Q: The target is a dinitrogenase iron-molybdenum cofactor biosynthesis domain-containing protein from Treponema sp.

Target sequence: MADKLVGFASLDGLAVDEHFGHAQYWQIYNFAGDAEFVETRKMPPVCGGSCSENFEPAYQLLKDCKALFVAKIGQSAAAYMLGKGLKVFEAAGSIDRLALAIKEQGLV

Starting nanobody, numbered sequentially: QVQLQESGGGLVQAGGSLRLSCAVSGITVSDYSMYWYRQAPGKQRELVAIIIDEDTIIYADSAKGRFTISRDNTKNTVYLQMDNLKPEDTAVYYCNAKRGSDSYWGQGTQVTVSS

Predicted complex (target, then binder):
């Protein structure tokens, strides 16, 4: 039974609403079967005032994910994560609706 | 009879903008998930953007930051606004409507970005 984890940048756990650089809460779902909430992971924001472009801590927190969904991501961060083999999608909407689209379209 | 007709492609200089339209007949776009794909010469077709409703949108890495998908349900039309175009955006752009096992494709519109 192989996990298919997906991280959603979401403060309230209901909608994707956080820019990658400011995201402090990641809602983790498993898409191996029905999309199922697993846990919330916390981290300090990557850009807490002066962006150092140190994306490695975010990658280490999220590297078991197949994909991330965020409201917005800068080119440097997107290139870093893609270079590590982690897909990042910009998206809007409720996590429930996005999860249906992800399953239906086979995005993970 | 379902038809998806893309338009708005053409030749544009790098840094420029284009707005692609996908006019749809035979189905109602609000009942479908609407997609933009593109295919560059010698490459596989790749996802650009998905709109499921006005509130639920997904952009693939190829599109983020520069492209915006939208739809106008009163005109039964889906759009792709493309800004700050680069030569690597040169491709045929396809519109696709999906619902369950239903999948309808347009014939594509050519976008060519010169340096």
């Amino acid at each position: 039974m192989a996990d298919k984890l997906v991280g959603f940048a979401s403060l309230d756990g209901l909608a994707v609403d956080e820019h990658f650089g400011h995201a402090q809460y990641w809602q983790i779902y498993n898409f191996a079967g029905d999309a199922e909430f697993v846990e919330t992971r916390k981290m300090p924001p990557v850009c807490g005032g002066s962006c150092s472009e140190n994306f490695e801590p975010a990658y280490q927190l999220l590297k078991d994910c197949k994909a991330l969904f965020v409201a917005k991501i800068g080119q440097s961060a997107a290139a870093y994560m893609l270079g590590k083999g982690l897909k990042v999608f910009e998206a809007a909407g409720s996590i429930d609706r996005l999860a249906l689209a992800i399953k239906e379209q086979g995005l993970v | 009879q379902v038809q998806l007709q893309e338009s708005g492609g053409g030749l544009v200089q790098a840094g420029g903008s284009l707005r692609l339209s996908c006019a749809v007949s035979g189905i109602t776009v609000s009942d479908y998930s609407m997609y933009w794909y593109r295919q560059a010469p010698g490459k596989q077709r790749e996802l650009v953007a998905i709109i499921i409703d006005e509130d639920t949108i997904i952009y693939a890495d190829s599109a983020k930051g520069r492209f915006t998908i939208s739809r106008d349900n009163t005109k039964n039309t889906v759009y792709l606004q493309m800004d700050n175009l680069k030569p690597e955006d040169t491709a045929v752009y396809y519109c696709n409507a999906k619902r369950g096992s239903d999948s309808y494709w347009g014939q594509g519109t050519q976008v060519t970005v010169s340096s």

A: Every structure and every effect on binding described here is computed, not measured.

Q: The first candidate makes the replacements D53T and T56R in the binder's CDR2. The starting design has no reliable pose, so neither old residue has known contacts. How does it fare?

A: It ranks lower than the starting design, which remains the baseline. The loop loses an acid and gains a long basic side chain, but with the pose still uncertain, no contact explains the drop.

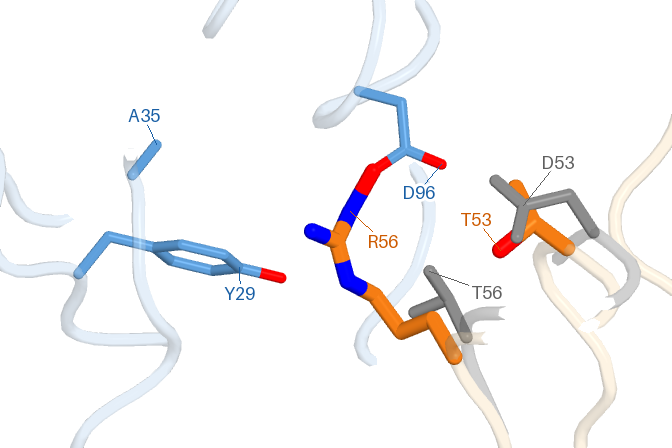
D53T and T56R near target Tyr29, Ala35 and Asp96, with the old binder laid onto the new pose; old side chains are gray, new ones orange and target residues blue. Dashes in these pictures mark polar contacts in a single prediction; a bond that most other predictions lack is treated as absent in the text.

Q: What about K98S, which shortens a CDR3 lysine with no established partner?

A: The replacement is predicted to be tolerated, ranking about level with the baseline, and is not kept. The binder still has no dependable placement, so this says little about the lysine's role.

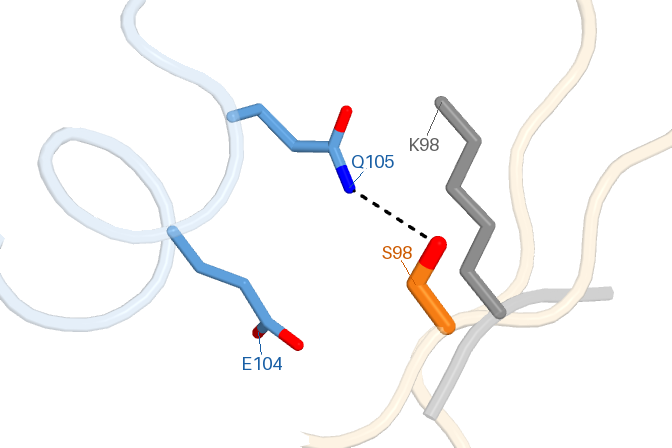
K98S with target Glu104 and Gln105.

Q: Next come I50T, I52L and Y59Q, all in CDR2, where contacts are still undefined.

A: Computed binding goes down, and the baseline stays. Threonine and glutamine offer less hydrophobic surface than the residues they replace, but no trustworthy pose emerges to show whether that matters.

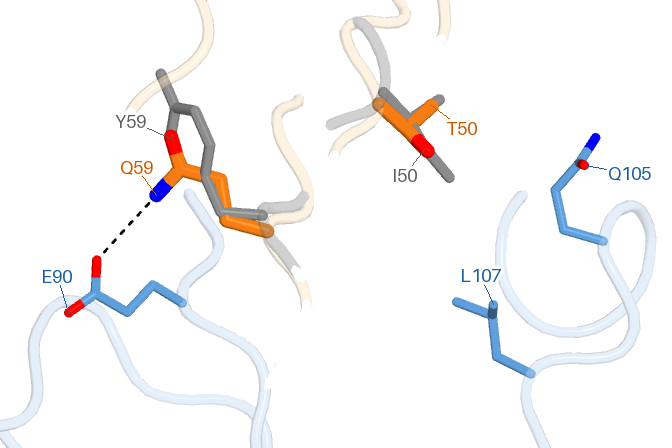
Y59Q and I50T with target Glu90, Gln105 and Leu107.

Q: And I50K with I57V? Neither isoleucine has a known contact.

A: This pair is predicted to diminish binding and is dropped. It adds a charge at one position and trims a methyl group at the other, while the pose remains unresolved.

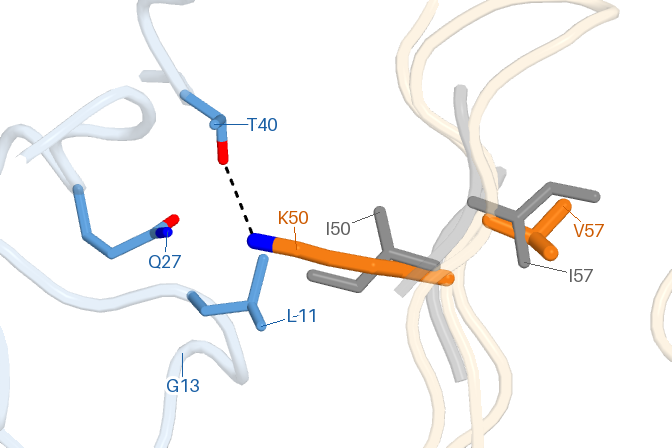
I50K and I57V near target Leu11, Gly13, Gln27 and Thr40, with the old binder laid onto the new pose.

Q: I52T and Y59L revisit CDR2 positions that have no assigned partners. What happens?

A: The candidate ranks lower, leaving the baseline unchanged. Again there is no credible complex from which to read a cause.

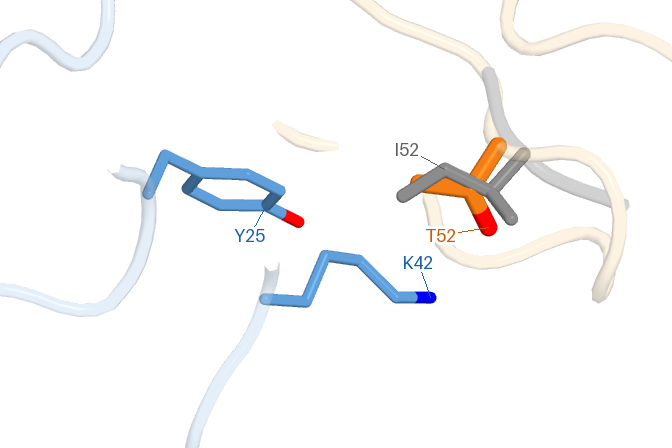
I52T near target Tyr25 and Lys42, with the old binder laid onto the new pose.

Q: How about D55E in CDR2 with R99S in CDR3? Neither old residue can be placed against the target.

A: Together they are predicted to be advantageous, and this becomes the baseline. A confident pose appears, with the backbone of binder Glu55 hydrogen-bonded to that of target Gly93. Binder Ser99 has no persistent contact. The longer acid or the removal of a bulky positive charge may help the binder settle, but their effects cannot be separated.

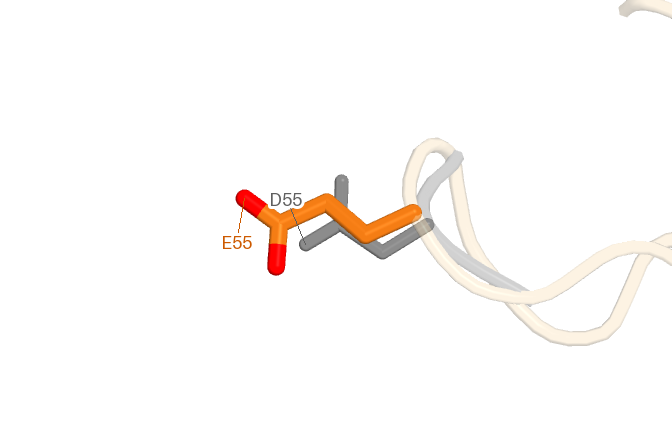
D55E, with no target residue close enough to be drawn.

Q: In that pose, binder Asp53 forms a salt bridge with target Arg97, and binder Thr56 rests against target Gly93, Arg97 and Leu98. What do D53L and T56V do?

A: They are predicted to be severely damaging and are not kept. The pose is no longer reliable. Leucine cannot pair with the arginine's charge, and valine resembles threonine in shape but lacks its hydroxyl. This patch probably needs polar partners, though either replacement could be responsible.

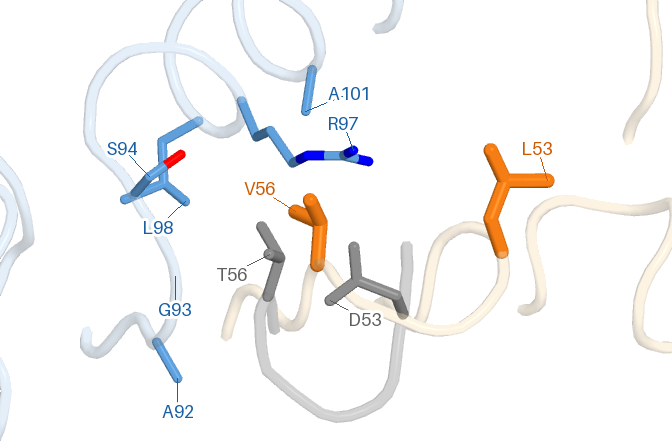
T56V and D53L with target Gly93, Ser94, Arg97 and Leu98.

Q: Binder Tyr35, in CDR1, lies against target Gln105 and hydrogen-bonds to it. What follows from Y35I?

A: Computed binding goes up, and Ile35 joins the baseline. It still touches Gln105, without the hydrogen bond. Elsewhere, binder Ser33 gains a hydrogen bond to target Glu104, binder Ile50 meets target Gln105, and binder Asp61 meets target Leu82. The smaller side chain may let the binder sit closer to the helix bearing Glu104 and Gln105, which could outweigh the lost bond.

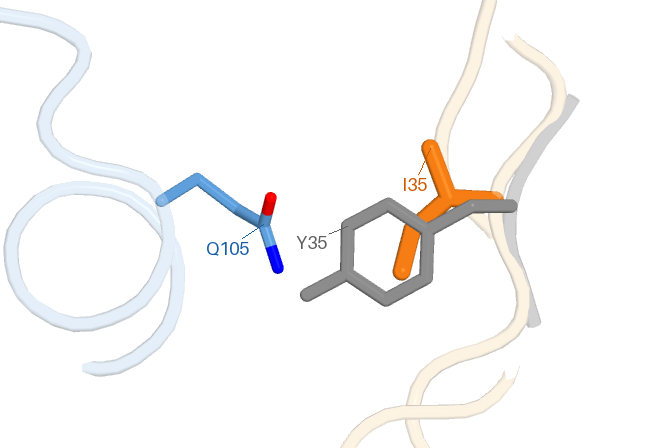
Y35I with target Gln105.

Q: Now take E55L, I58K and S99R. Binder Glu55 has its backbone bond to target Gly93, Ile58 nestles against target Phe69, Phe89, Leu98 and Leu107, and Ser99 only grazes target Glu104.

A: This candidate ranks far lower and is discarded. No convincing pose survives. Lys58 is a natural suspect, since burying a charge among aromatic and aliphatic side chains is costly. However, the candidate also removes an acid and restores the starting arginine, so the blame cannot be assigned.

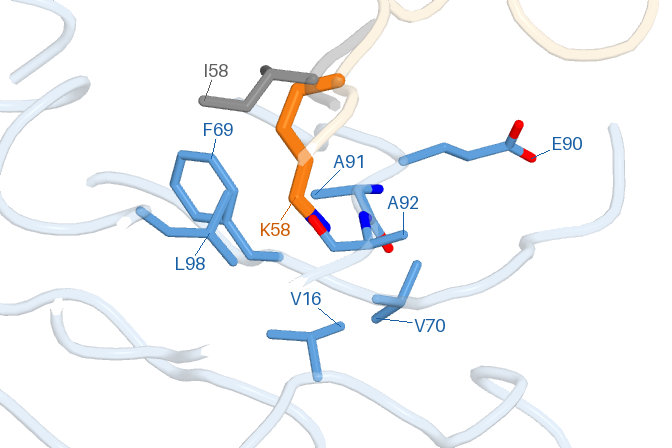
I58K near target Phe69, Ala91 and Leu98, with the variant laid onto the earlier design's pose.

Q: What of I57V and I58V? Binder Ile57 makes a backbone hydrogen bond with the backbone of target Ala92, and Ile58 occupies that same hydrophobic patch.

A: They are predicted to be tolerated, with about the same rank, so the baseline stands. Val57 preserves the backbone bond. Val58 reaches target Phe69 and Phe89 but no longer Leu98 or Leu107. Binder Ile52 picks up target Arg97, while the backbone of binder Gly100 loses its bond to target Glu104. The patch seems to accept a smaller side chain that stays nonpolar.

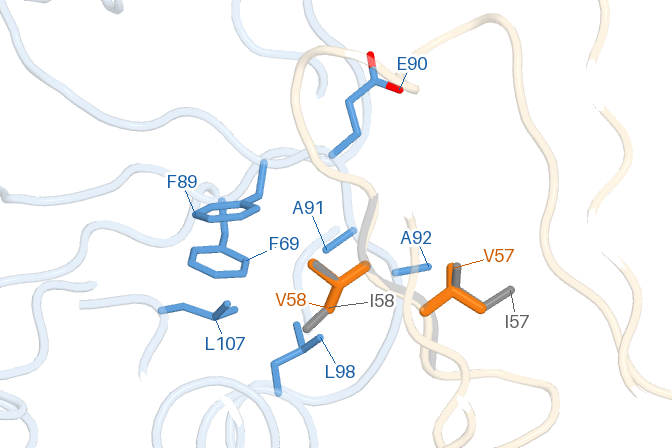
I58V and I57V with target Phe69, Phe89, Ala92, Leu98 and Leu107.

Q: Another candidate pairs I52P with I57T. Binder Ile52 touches target Ala101, and Ile57 pairs with the Ala92 backbone.

A: The combination is predicted to diminish binding and is set aside. Both local contacts persist, and the backbone of binder Gly65 gains a bond to target Glu90. However, hydrogen bonds from binder Tyr37 to target Gln105 and from binder Glu55 to target Gly93 disappear, as does the contact between binder Asp61 and target Leu82. Proline's constrained backbone may shift CDR2, although it is not tested alone.

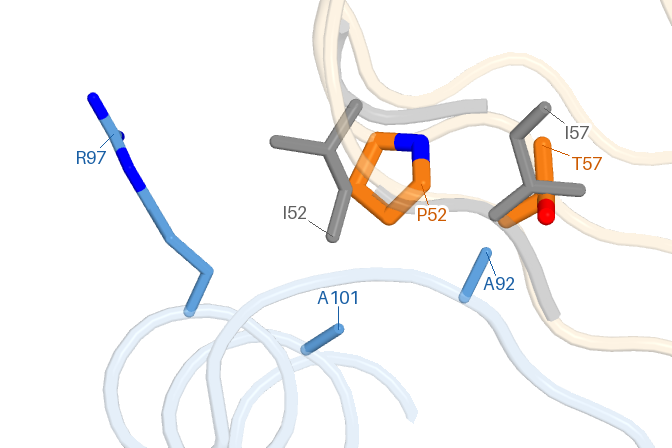
I57T and I52P with target Ala92, Arg97 and Ala101.

Q: Consider I50V, E55R and Y59W. Binder Ile50 leans on target Gln105, while Glu55 and Tyr59 bond backbone to backbone with target Gly93 and Glu90, respectively.

A: Computed binding goes down sharply, and none is retained. The binder loses its well-defined placement. Reversing the charge at position 55, near the loop leading to target Arg97, could be unfavorable, as could the bulkier tryptophan or the shorter valine.

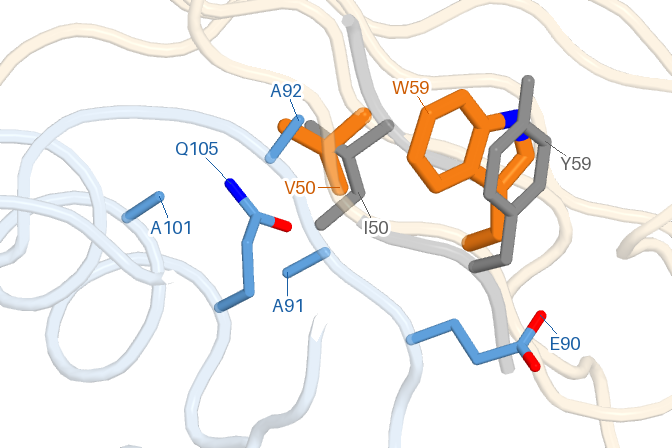
Y59W and I50V with target Glu90, Ala92, Ala101 and Gln105.

Q: What does Y59H do alone, given that the tyrosine bonds to target Glu90 through its backbone?

A: It ranks lower, so tyrosine stays. His59 maintains the backbone bond, but binder Asp61 loses touch with target Leu82. The side chain evidently matters too, perhaps because the larger ring supports the neighboring stretch of the binder.

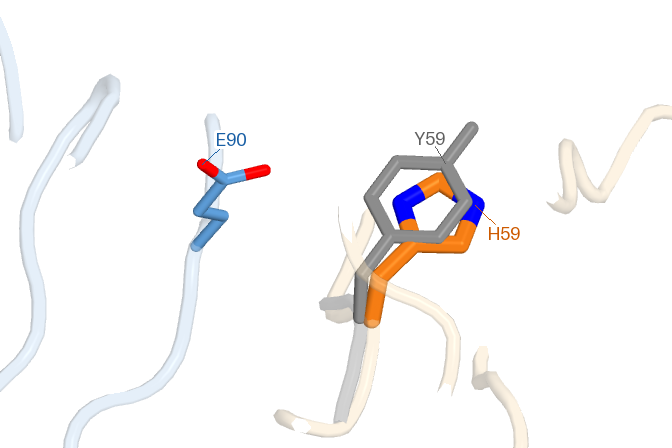
Y59H with target Glu90.

Q: Then there are I35Y, I52P and K98R. These binder residues currently sit against target Gln105, Ala101 and Glu104, respectively.

A: The set is predicted to be highly damaging, and the baseline holds. The pose becomes uncertain. Restoring Tyr35 undoes an earlier gain, and Pro52 has already appeared in a lower-ranking candidate, so the result says little about arginine at position 98.

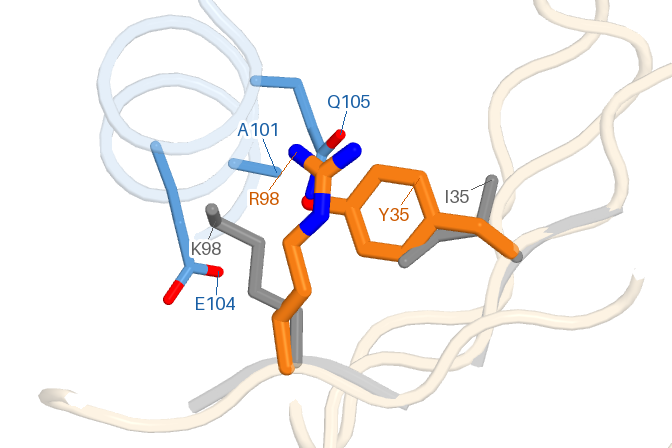
K98R and I35Y near target Ala101, Glu104 and Gln105, with the variant laid onto the earlier design's pose.

Q: Does I50L matter? It exchanges the binder isoleucine touching target Gln105 for its isomer.

A: It is predicted to diminish binding and is not adopted. Leu50 still touches Gln105, so the contacts do not explain the loss. Isoleucine branches closer to the backbone, which may suit the local strand and its packing better.

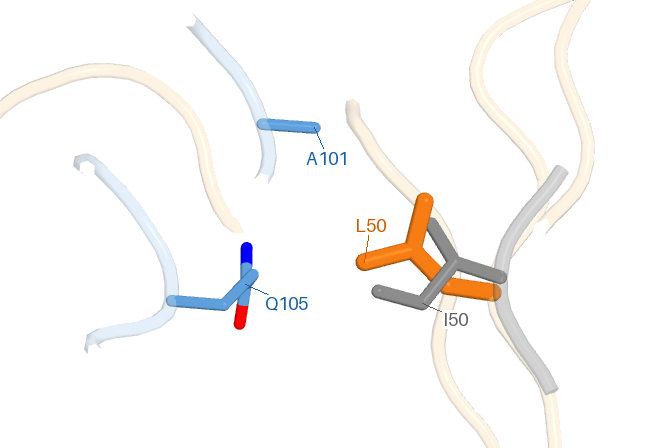
I50L with target Ala101 and Gln105.

Q: What about I58L, S99Y and G100T? Binder Ile58 contacts target Phe69, Phe89, Leu98 and Leu107. Ser99 brushes target Glu104, and the Gly100 backbone hydrogen-bonds to it.

A: They are predicted to boost binding, and all enter the baseline. Leu58 contacts target Phe69 and Leu107, while Tyr99 and Thr100 have no lasting target contact. Binder Leu47 now meets target Gln105, binder Ile52 moves from target Ala101 to Arg97, and binder Thr56 hydrogen-bonds to the backbone of target Ser94. Binder Ser33 loses its bond to target Glu104, and binder Ile35 leaves target Gln105. This suggests a reseating that favors CDR2 and the framework, with no single replacement clearly responsible.

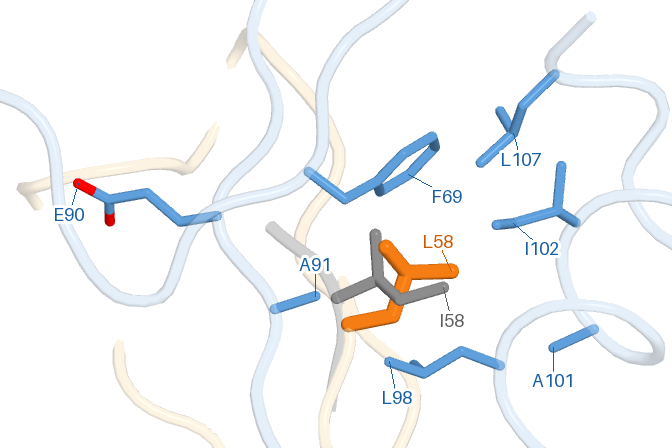
I58L with target Phe69, Leu98, Ile102 and Leu107.

Q: How do V29F and I57T fare? Binder Val29, in CDR1, has no regular target contact, and Ile57 has its backbone bond to target Ala92.

A: The pair ranks higher and becomes the baseline. Phe29 makes no steady contact either, and Thr57 keeps the backbone bond. Binder Leu58 gains target Ala91, while binder Glu55 loses its bond to target Gly93. Phenylalanine might firm up CDR1 from within, and threonine suits a strand, but the contacts give no clear explanation. Thr57 also appeared in a lower-ranking candidate with Pro52, so context seems to matter.

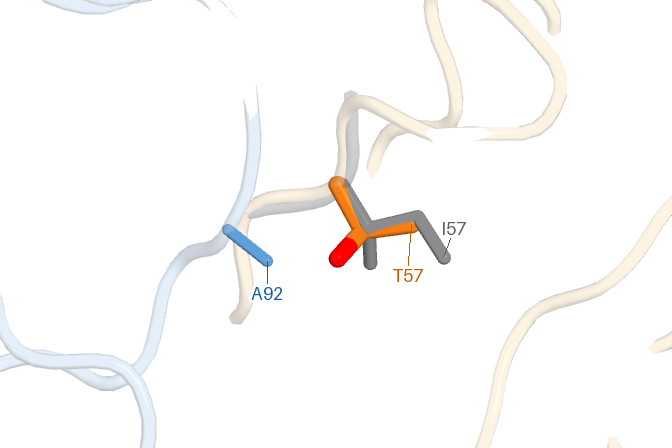
I57T with target Ala92.

Q: And I52P with L58I? Binder Ile52 now lies against target Arg97 and Leu98, and Leu58 against target Phe69, Ala91 and Leu107.

A: Computed binding goes down, so neither is kept. Pro52 only skims target Ala101, while Ile58 contacts target Phe69, Phe89, Leu98 and Leu107. Binder Thr56 gains target Arg97 but leaves Gly93, and binder Leu47 loses target Gln105 and Leu107. Proline probably covers the helix less well than isoleucine, though the reversal at position 58 may contribute.

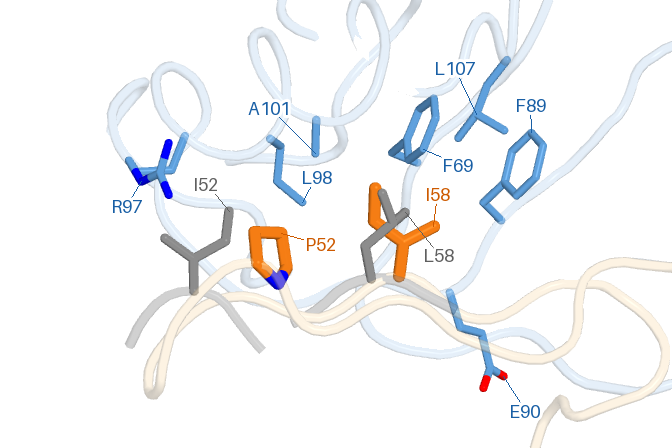
L58I and I52P with target Phe69, Phe89, Arg97, Leu98, Ala101 and Leu107.

Q: Which design is best overall?

A: The one carrying V29F, Y35I, D55E, I57T, I58L, R99Y and G100T relative to the start. It ranks far higher than the starting design and has a confidently predicted interface.

Its sequence: QVQLQESGGGLVQAGGSLRLSCAVSGITFSDYSMIWYRQAPGKQRELVAIIIDEETTLYADSAKGRFTISRDNTKNTVYLQMDNLKPEDTAVYYCNAKYTSDSYWGQGTQVTVSS

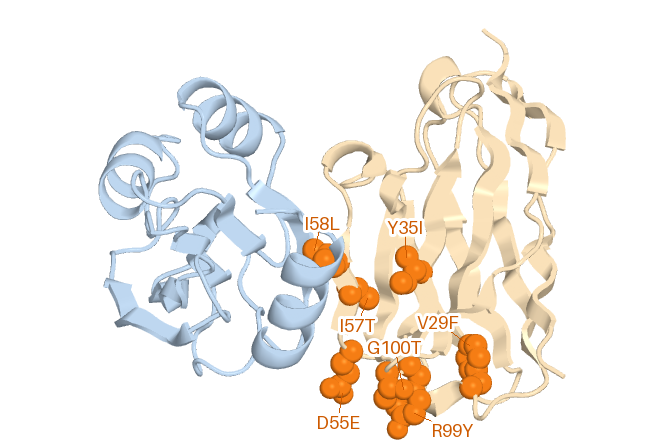
The whole final complex, with the target pale blue, the binder pale orange and side chains that differ from the start as orange spheres.

Q: What does this target want from a binder?

A: The predictions favor a CDR2 that runs along the target's exposed strand, with the backbones of binder Thr57 and Tyr59 bonded to target Ala92 and Glu90. Between them, position 58 suits an aliphatic side chain facing target Phe69, Ala91 and Leu107. Position 57 accepts several beta-branched residues, whereas tyrosine is preferred to histidine at 59.

Beside the strand, the modelled interface pairs an acid at binder position 53 with target Arg97. Binder Thr56 supplies a small polar side chain near the target Ser94 backbone, and binder Ile52 covers target Arg97 and Leu98. Target Gln105 takes a hydrogen bond from binder Tyr37 and packing from binder Leu47 and Ile50, with isoleucine favored over tyrosine at nearby position 35. Binder Lys98 forms a salt bridge with target Glu104, and framework Lys64 lies against target Ile73 and Glu90 while bonding to the Val88 backbone.

The predictions disfavor leucine at binder position 50. On the weaker evidence of combined replacements, they also argue against proline at 52, making 53 and 56 both nonpolar, losing the acid at 55, and putting a charge at 58.